The target is the CS1 type fimbrial major subunit from Gammaproteobacteria.

Target sequence: MPTEAFYVQPIGGDNWISTPQKLAYNPYTKKLDKLSKQMEAKSTIGSITGYLTNPAVMASGSDNIALSVKLGGVALSTTSTEVIKADDAKTGKLLELEVIPADAPVNGYAPGSYQGVVSMIFESEAP

Starting nanobody, numbered sequentially rather than by an antibody scheme: QVQLQESGGGLVQPGGSLRLSCAASGDLSNLYSMGWYRQAPGHQRELVAVKYSGGSTDYTESVKGRFTISRDNARKMVYLQMNSLKPEDTAVYYCNAILEYRGYDVSLRIHYWGQGTQVTVSS

Predicted structure:
Amino acid sequence: MPTEAFYVQPIGGDNWISTPQKLAYNPYTKKLDKLSKQMEAKSTIGSITGYLTNPAVMASGSDNIALSVKLGGVALSTTSTEVIKADDAKTGKLLELEVIPADAPVNGYAPGSYQGVVSMIFESEAP
Amino acid sequence: QVQLQESGGGLVQPGGSLRLSCAASGDLSNLYSMGWYRQAPGHQRELVAVKYSGGSTDYTESVKGRFTISRDNARKMVYLQMNSLKPEDTAVYYCNAILEYRGYDVSLRIHYWGQGTQVTVSS
Repeated sequence: MPTEAFYVQPIGGDNWISTPQKLAYNPYTKKLDKLSKQMEAKSTIGSITGYLTNPAVMASGSDNIALSVKLGGVALSTTSTEVIKADDAKTGKLLELEVIPADAPVNGYAPGSYQGVVSMIFESEAP
Repeated sequence: QVQLQESGGGLVQPGGSLRLSCAASGDLSNLYSMGWYRQAPGHQRELVAVKYSGGSTDYTESVKGRFTISRDNARKMVYLQMNSLKPEDTAVYYCNAILEYRGYDVSLRIHYWGQGTQVTVSS
């Protein structure tokens, strides 16, 4: 019987599917816009740490665009790092997830349809 | 929120069998996969078996032919039948669920883990 709460998830669960998660290209700046969405996070166990299972990228065939991932301003990598301190996690917090594409090389992005997966692990441990 | 609880671990002699169970609770409507990983002392956690929502399975080579993963979607259960157990199968076994939130350009995958169940194969 669970009496504890621990989650990190998109707000509303299903809203991620129904709302476009698209990184728009700006032809004037020649940059891709970042993706910014709200996440909800709570833990009655302790602080929340997070990491990526793999470096985040978008790909079109053999062409890649690296993605930087921040949650609540904290950069995520394949190394575990604290995202929320225990006191804040206990009451719950809304956090901005940012997915930020790398800038294009001098000759621009290679043409193609780019898609990627951001794969994350979150953990919480009693202090 | 998604929670996973393993059961069925224990002590068994070489050549024996165990059946691990994992009960899932919470919202699984975005489930991508459920599976089993294991971790022996001093080693990294490694995949043992996974069952994808589309029905396909995958196994690490050392367990092929001996272990079988199965799911009961109605009861939100995943099982690992382990036959012909060897001492090198000794580890803590973890249930894993991956939820996928699909987007146009970028999809998210979020992993959920159980607390683990000890399997010890003693000669």

Every structure and every effect on binding described here is a computer prediction, not a measurement.

## Candidate 1

What does Y104L/R109K/I110L/Y112I do to the starting nanobody?

The modelled interface deteriorates. All four edits lie in CDR3. L104 adds a backbone hydrogen bond with target Q21, K109 keeps arginine's contacts, and L110 settles against target Q9, P10 and M120. However, I112 makes no steady contact, and binder V106 loses its packing on target V118. No single edit can be blamed, and the start remains the running best.

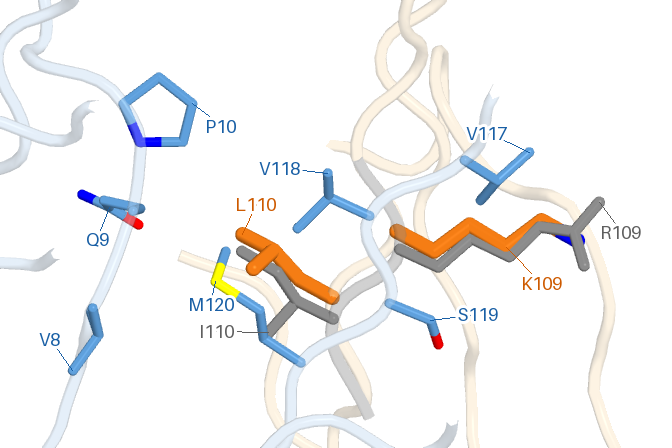
R109K and I110L near target Q9, P10 and V117 to M120, with old side chains gray, new ones orange and target residues blue. The close-ups each come from a single predicted structure, whose polar contacts are dashed; the description keeps to bonds found in a majority of the models.

## Candidate 2

How does L108I fare on its own?

It is predicted to stabilize the complex greatly, and becomes the running best. Isoleucine touches the same hydrophobic target residues as leucine: W16, L97, V118 and M120. Nearby, binder D105 gains a salt bridge with target K22, while a few other contacts lapse. Isoleucine branches next to the backbone and favors extended strands, which may suit a segment paired with a target strand, but the contacts alone do not explain so large a gain.

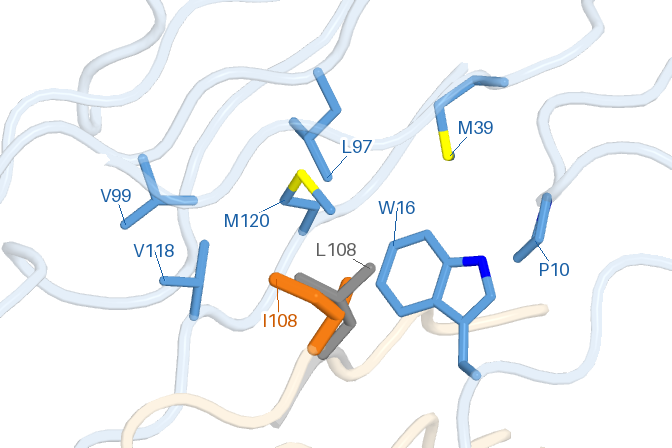
L108I among target W16, L97, V118 and M120.

## Candidate 3

What follows from G103M/Y104K/I110D/H111Y?

This set is predicted to be very harmful, and no reliable binding pose emerges. In the running best, Y104 rests on target P20 to K22, H111 hydrogen-bonds to target S119, and I110 lies near target V8, M39 and F122. Aspartate may be costly in those greasy surroundings, though the other edits could matter as much.

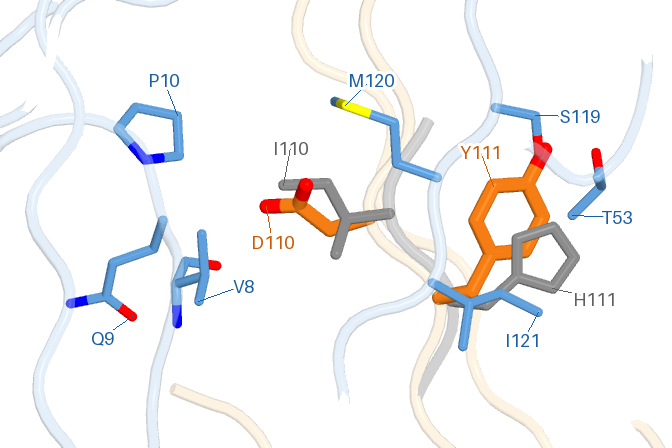
H111Y and I110D laid onto the earlier pose, near target V8, T53, S119 and I121.

## Candidate 4

Where does N30K/Y101R/Y104W/I108Q lead?

Affinity is expected to fall sharply, with the model unable to place the binder confidently. N30, in CDR1, only grazed the target. Y101, though, packed on target P10 and W16, and I108 sat in the hydrophobic patch around target L97 and M120. Charged or polar replacements plausibly suit neither place, although neither is tested alone.

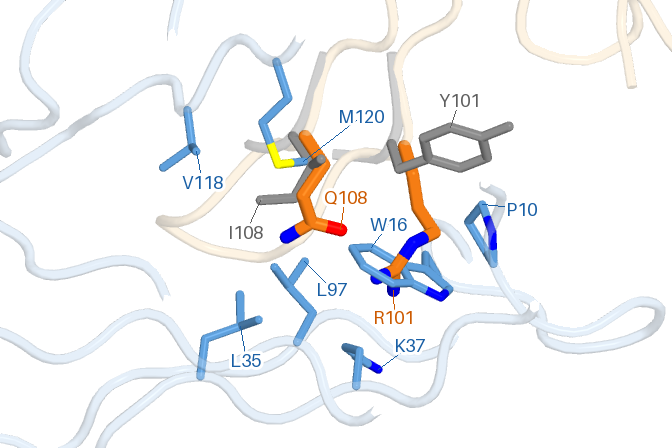
I108Q and Y101R laid onto the earlier pose, near target P10, W16, L97 and M120.

## Candidate 5

What happens with Y104L/D105V?

The modelled interface deteriorates badly, and the binder adopts a different pose. D105 had a salt bridge to target K22 and a hydrogen bond to the backbone of target L23. Valine's side chain can make neither; it packs on target Q21, and its backbone pairs with target V118 instead of G116. L104 touches target T19 and P20. These new contacts apparently fail to compensate.

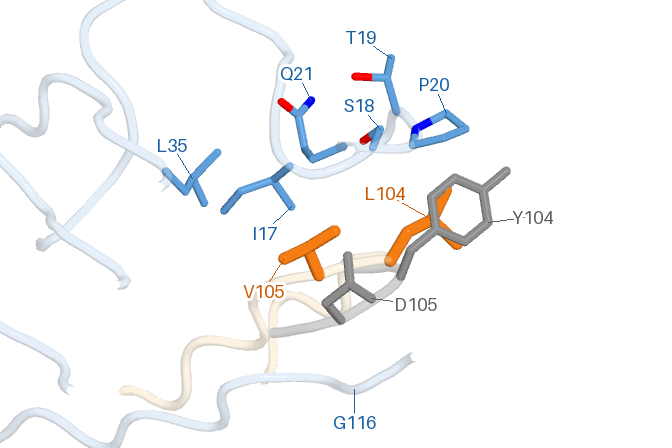
D105V and Y104L near target T19, P20 and Q21, with the old binder laid onto the new pose.

## Candidate 6

Does R109K alone make a difference?

It is predicted to destabilize the complex and is set aside. Lysine keeps the positive charge, the packing on target V117 and S119, and the backbone bonds to target V118 and M120. Elsewhere, binder Q1 loses a hydrogen bond to the backbone of target F6. The local contacts offer no explanation.

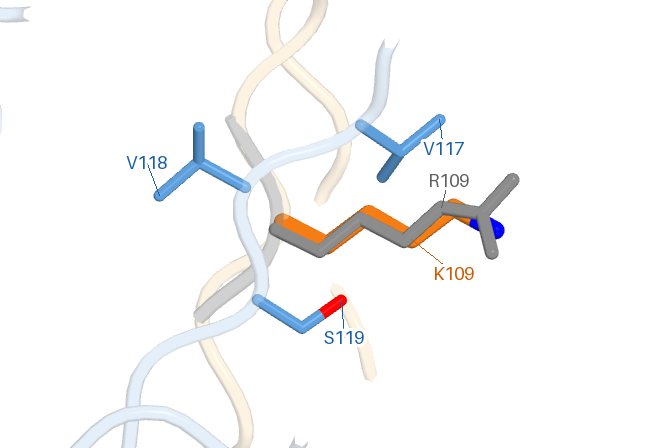
R109K beside target V117, V118 and S119.

## Candidate 7

How does the complex respond to I108E/R109I?

A large loss of affinity is expected, and no trustworthy pose is found. Glutamate puts a charge where isoleucine lay among target W16, L97, V118 and M120, while I109 removes the charge next door. As with glutamine earlier, a polar residue at 108 is a reasonable suspect, but again it has company.

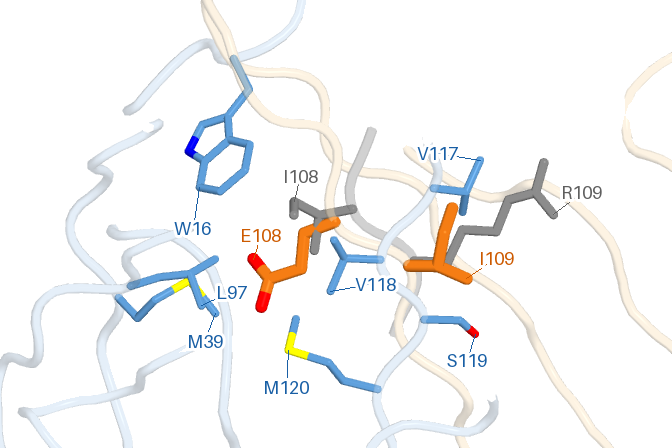
R109I and I108E laid onto the earlier pose, near target W16, L97 and V117 to M120.

## Candidate 8

What is the effect of G103S?

It is predicted to be harmless, with no real gain, so the running best stands. Glycine only brushed target P20, whereas serine hydrogen-bonds to the backbone of target Q21. Binder Q1 meanwhile loses its bond to target F6. An added hydrogen bond need not improve the whole interface.

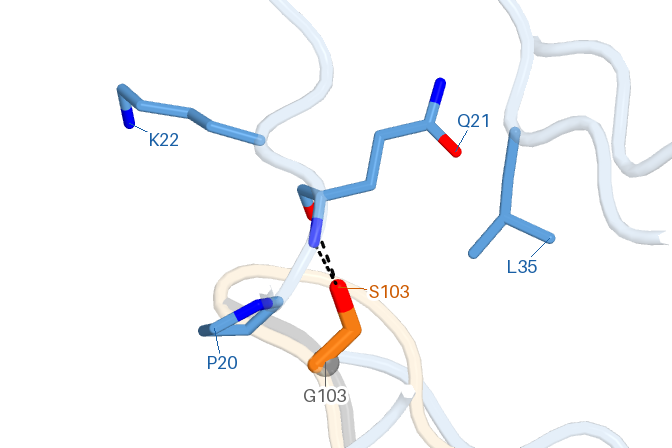
G103S near target P20, Q21 and K22.

## Candidate 9

What comes of G103S/D105L?

The modelled interface improves, and both edits enter the running best. L105 gives up the salt bridge to pack on target L23 and L35, while S103 touches target I17 and hydrogen-bonds to target Q21. Since G103S alone changed little, leucine probably drives the gain, at least alongside serine.

The pose also shifts. CDR3 slides along the target strand, so binder 105 now pairs with target V118 and I108 moves to target M39, M120 and F122. Framework R45 and Y94 reach target P127. V105 also paired with V118 without benefit, so leucine's longer reach may matter.

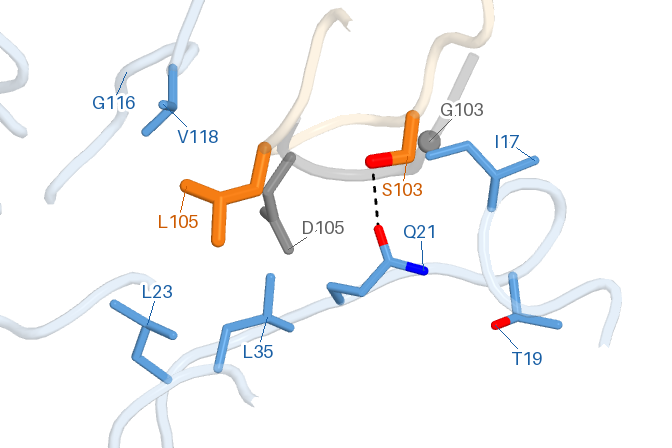
D105L and G103S near target I17, Q21, L23 and L35, with the old binder laid onto the new pose.

## Candidate 10

What does I108M/I110P bring?

The pair is predicted to destabilize the complex severely. Both isoleucines had hydrophobic partners: target M39, M120 and F122 for I108, and target F6 and V8 for I110. The pose shifts, leaving M108 with glancing contacts and P110 with no steady ones. Proline lacks a backbone NH and may disrupt the strand, although methionine's share is unknown.

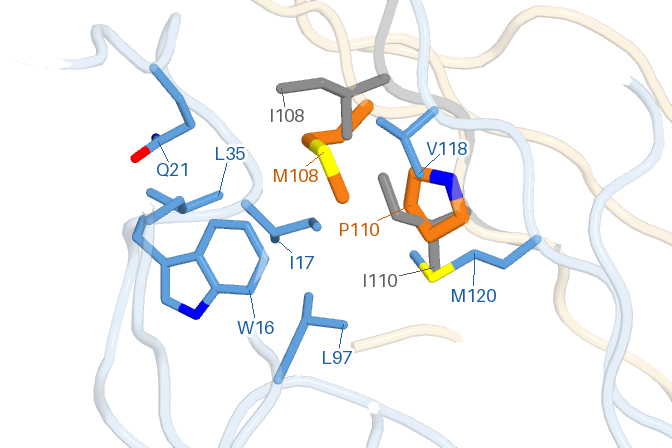
I108M and I110P near target W16, L97, V118 and M120, with the old binder laid onto the new pose.

## Candidate 11

How does R102I/S107N compare with the running best?

It is expected to reduce affinity. R102 packed on target V117, whereas isoleucine merely skims target I17. N107 retains serine's backbone bonds to target V118 and M120 and its contact with S119. The lost arginine contact is the more visible change, but the two edits are not separated.

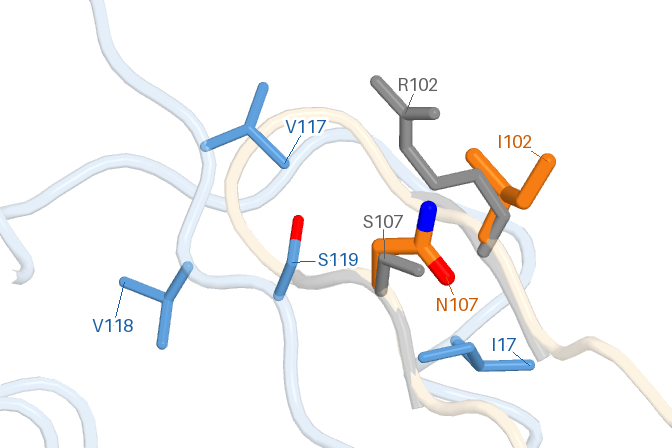
S107N and R102I near target I17 and V117 to S119.

## Candidate 12

What results from L105F/S107T/H111S/Y112R?

Together they are predicted to be harmful. F105 reaches further, to target M58, L67 and V99, and T107 keeps serine's contacts. S111 hydrogen-bonds to target E123, while R112 trades a bond to the backbone of target F6 for a salt bridge with target E4. However, binder Y101 loses its hold on target Q9 and P10, which may outweigh those gains.

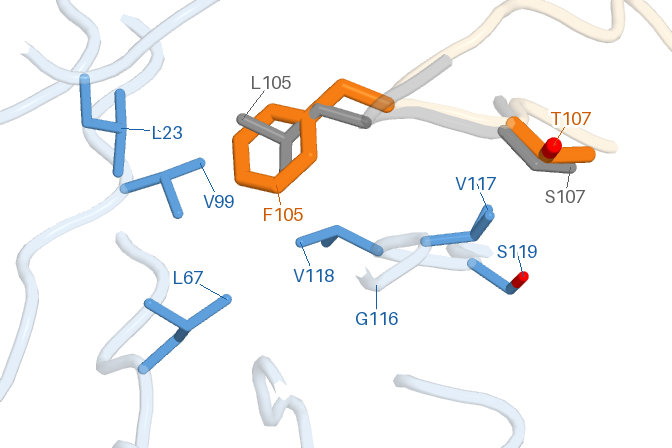
L105F and S107T near target L23, L67, V99 and S119.

## Candidate 13

What changes with Y104F/V106I/R109K/H111S?

This combination is expected to enhance affinity, and all four edits are carried forward. F104 packs on target P20 and K22, where tyrosine had hardly touched the target since the pose shifted. The larger I106 exchanges target M120 for W16, Q21 and L35, keeping I17. K109 and S111 hydrogen-bond to target S119 and E123, respectively.

The credit belongs to the group. R109K was unfavorable alone in the earlier pose, so its effect may depend on its surroundings, or the other edits may cover its cost.

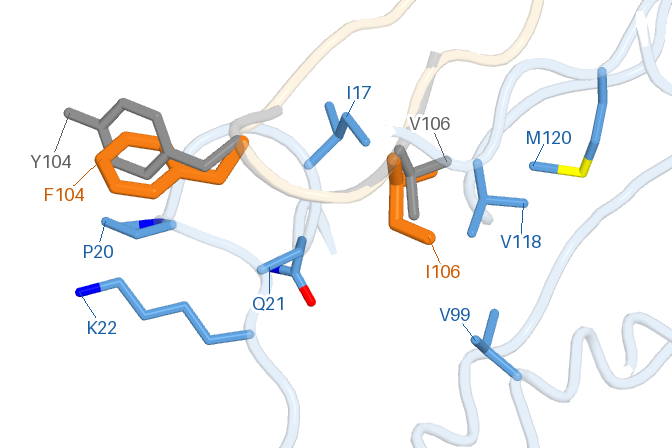
V106I and Y104F near target I17, P20, Q21 and K22.

## Candidate 14

Where does S103K/F104L leave the design?

The modelled interface deteriorates markedly. S103 hydrogen-bonded to the backbone of target I17 and T19, but lysine only packs against I17 and S18. L104 keeps target P20 and loses K22, and binder Y101 lets go of target Q9 and P10. A long side chain at 103 may crowd this turn, though leucine could also contribute.

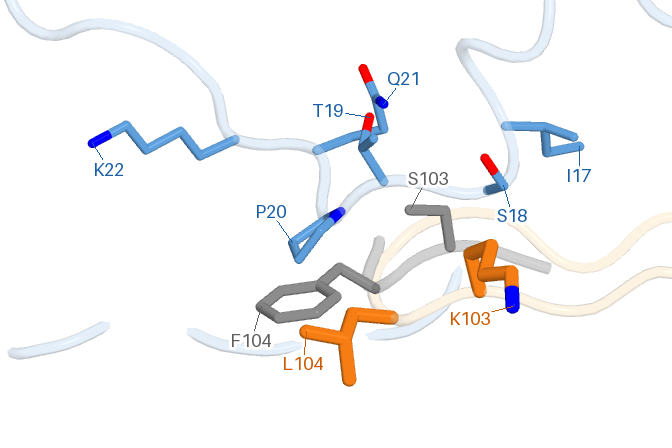
S103K and F104L beside target I17 to K22.

## Candidate 15

And what about S103G/F104S?

Predicted affinity is essentially unchanged, and the running best stays. Glycine forfeits serine's hydrogen bonds, and S104 replaces the ring's packing on target P20 and K22 with hydrogen bonds to target Q21. Binder L105 loses target L23 and M58, while I106 gains target L97. The loop seems able to rearrange around small residues, so neither S103 nor F104 looks indispensable.

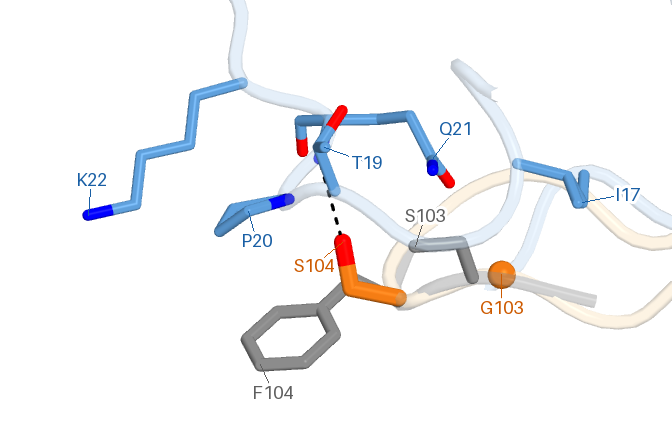
F104S and S103G near target I17, P20, Q21 and K22.

## Candidate 16

What does L105F/S107R do?

The modelled interface holds about level, and neither edit is kept. F105 retains leucine's packing and extends it to target residues including L35, L67 and V99. R107 preserves the backbone pairing and adds target V117, which binder R102 now loses. Binder S103 swaps its bonds to target I17 and T19 for one to Q21. Gains and losses may simply cancel.

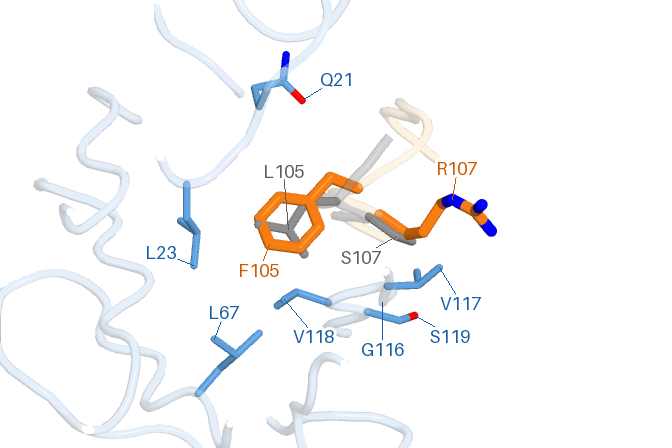
L105F and S107R near target L23, L67, V117 and S119.

## Candidate 17

How does L105F behave by itself?

It is predicted to be harmless but no improvement, so leucine stays. The ring again extends to target L35, L67 and V99, while binder S103 loses its bonds to target I17 and T19 and F104 leaves target P20. The pocket appears to accept a larger residue at some cost to the adjoining loop. This also suggests that R107 made little difference in the previous candidate.

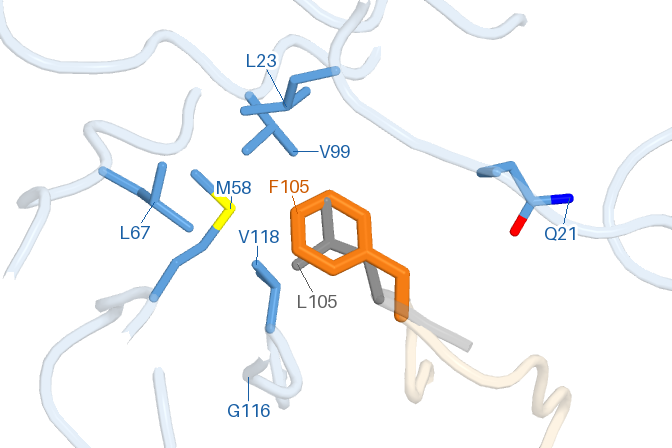
L105F among target L23, M58, L67, V99 and V118.

## What this target wants

The best design overall is candidate 13, carrying G103S/Y104F/D105L/V106I/L108I/R109K/H111S. Its modelled interface is confident and greatly improved over the start.

Final sequence: QVQLQESGGGLVQPGGSLRLSCAASGDLSNLYSMGWYRQAPGHQRELVAVKYSGGSTDYTESVKGRFTISRDNARKMVYLQMNSLKPEDTAVYYCNAILEYRSFLISIKISYWGQGTQVTVSS

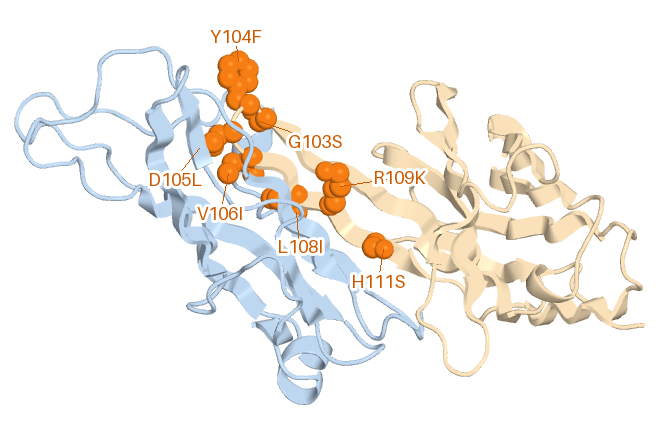
The whole final complex, with the target pale blue, the binder pale orange and the side chains that differ from the start as orange spheres.

The predictions favor a CDR3 that lies as a strand along target V118 to F122, paired through the backbones of binder 105, 107, 109 and 111. Hydrophobic side chains anchor it: leucine or phenylalanine at 105 against target L23 and M58, and isoleucines at 106 against W16 and I17, at 108 against M39 and F122, and at 110 against F6 and V8. Isoleucine at 108 has the clearest support from a single edit, although that came in the earlier pose.

Polar side chains suit the positions between them, with serine or arginine at 107, and lysine at 109 and serine at 111 bonding to target S119 and E123. The models also favor a small residue at 103, and retaining Y101 on target Q9 and P10, R102 on V117 and Y112 on F6. Phenylalanine fits at 104, as does serine when 103 is glycine.

They disfavor polar or charged residues at 108, aspartate or proline at 110, long side chains at 103 and leucine at 104, though each of these warnings rests on combined edits. Extra contacts at one position are not enough to improve predicted binding, so check what the neighboring residues give up.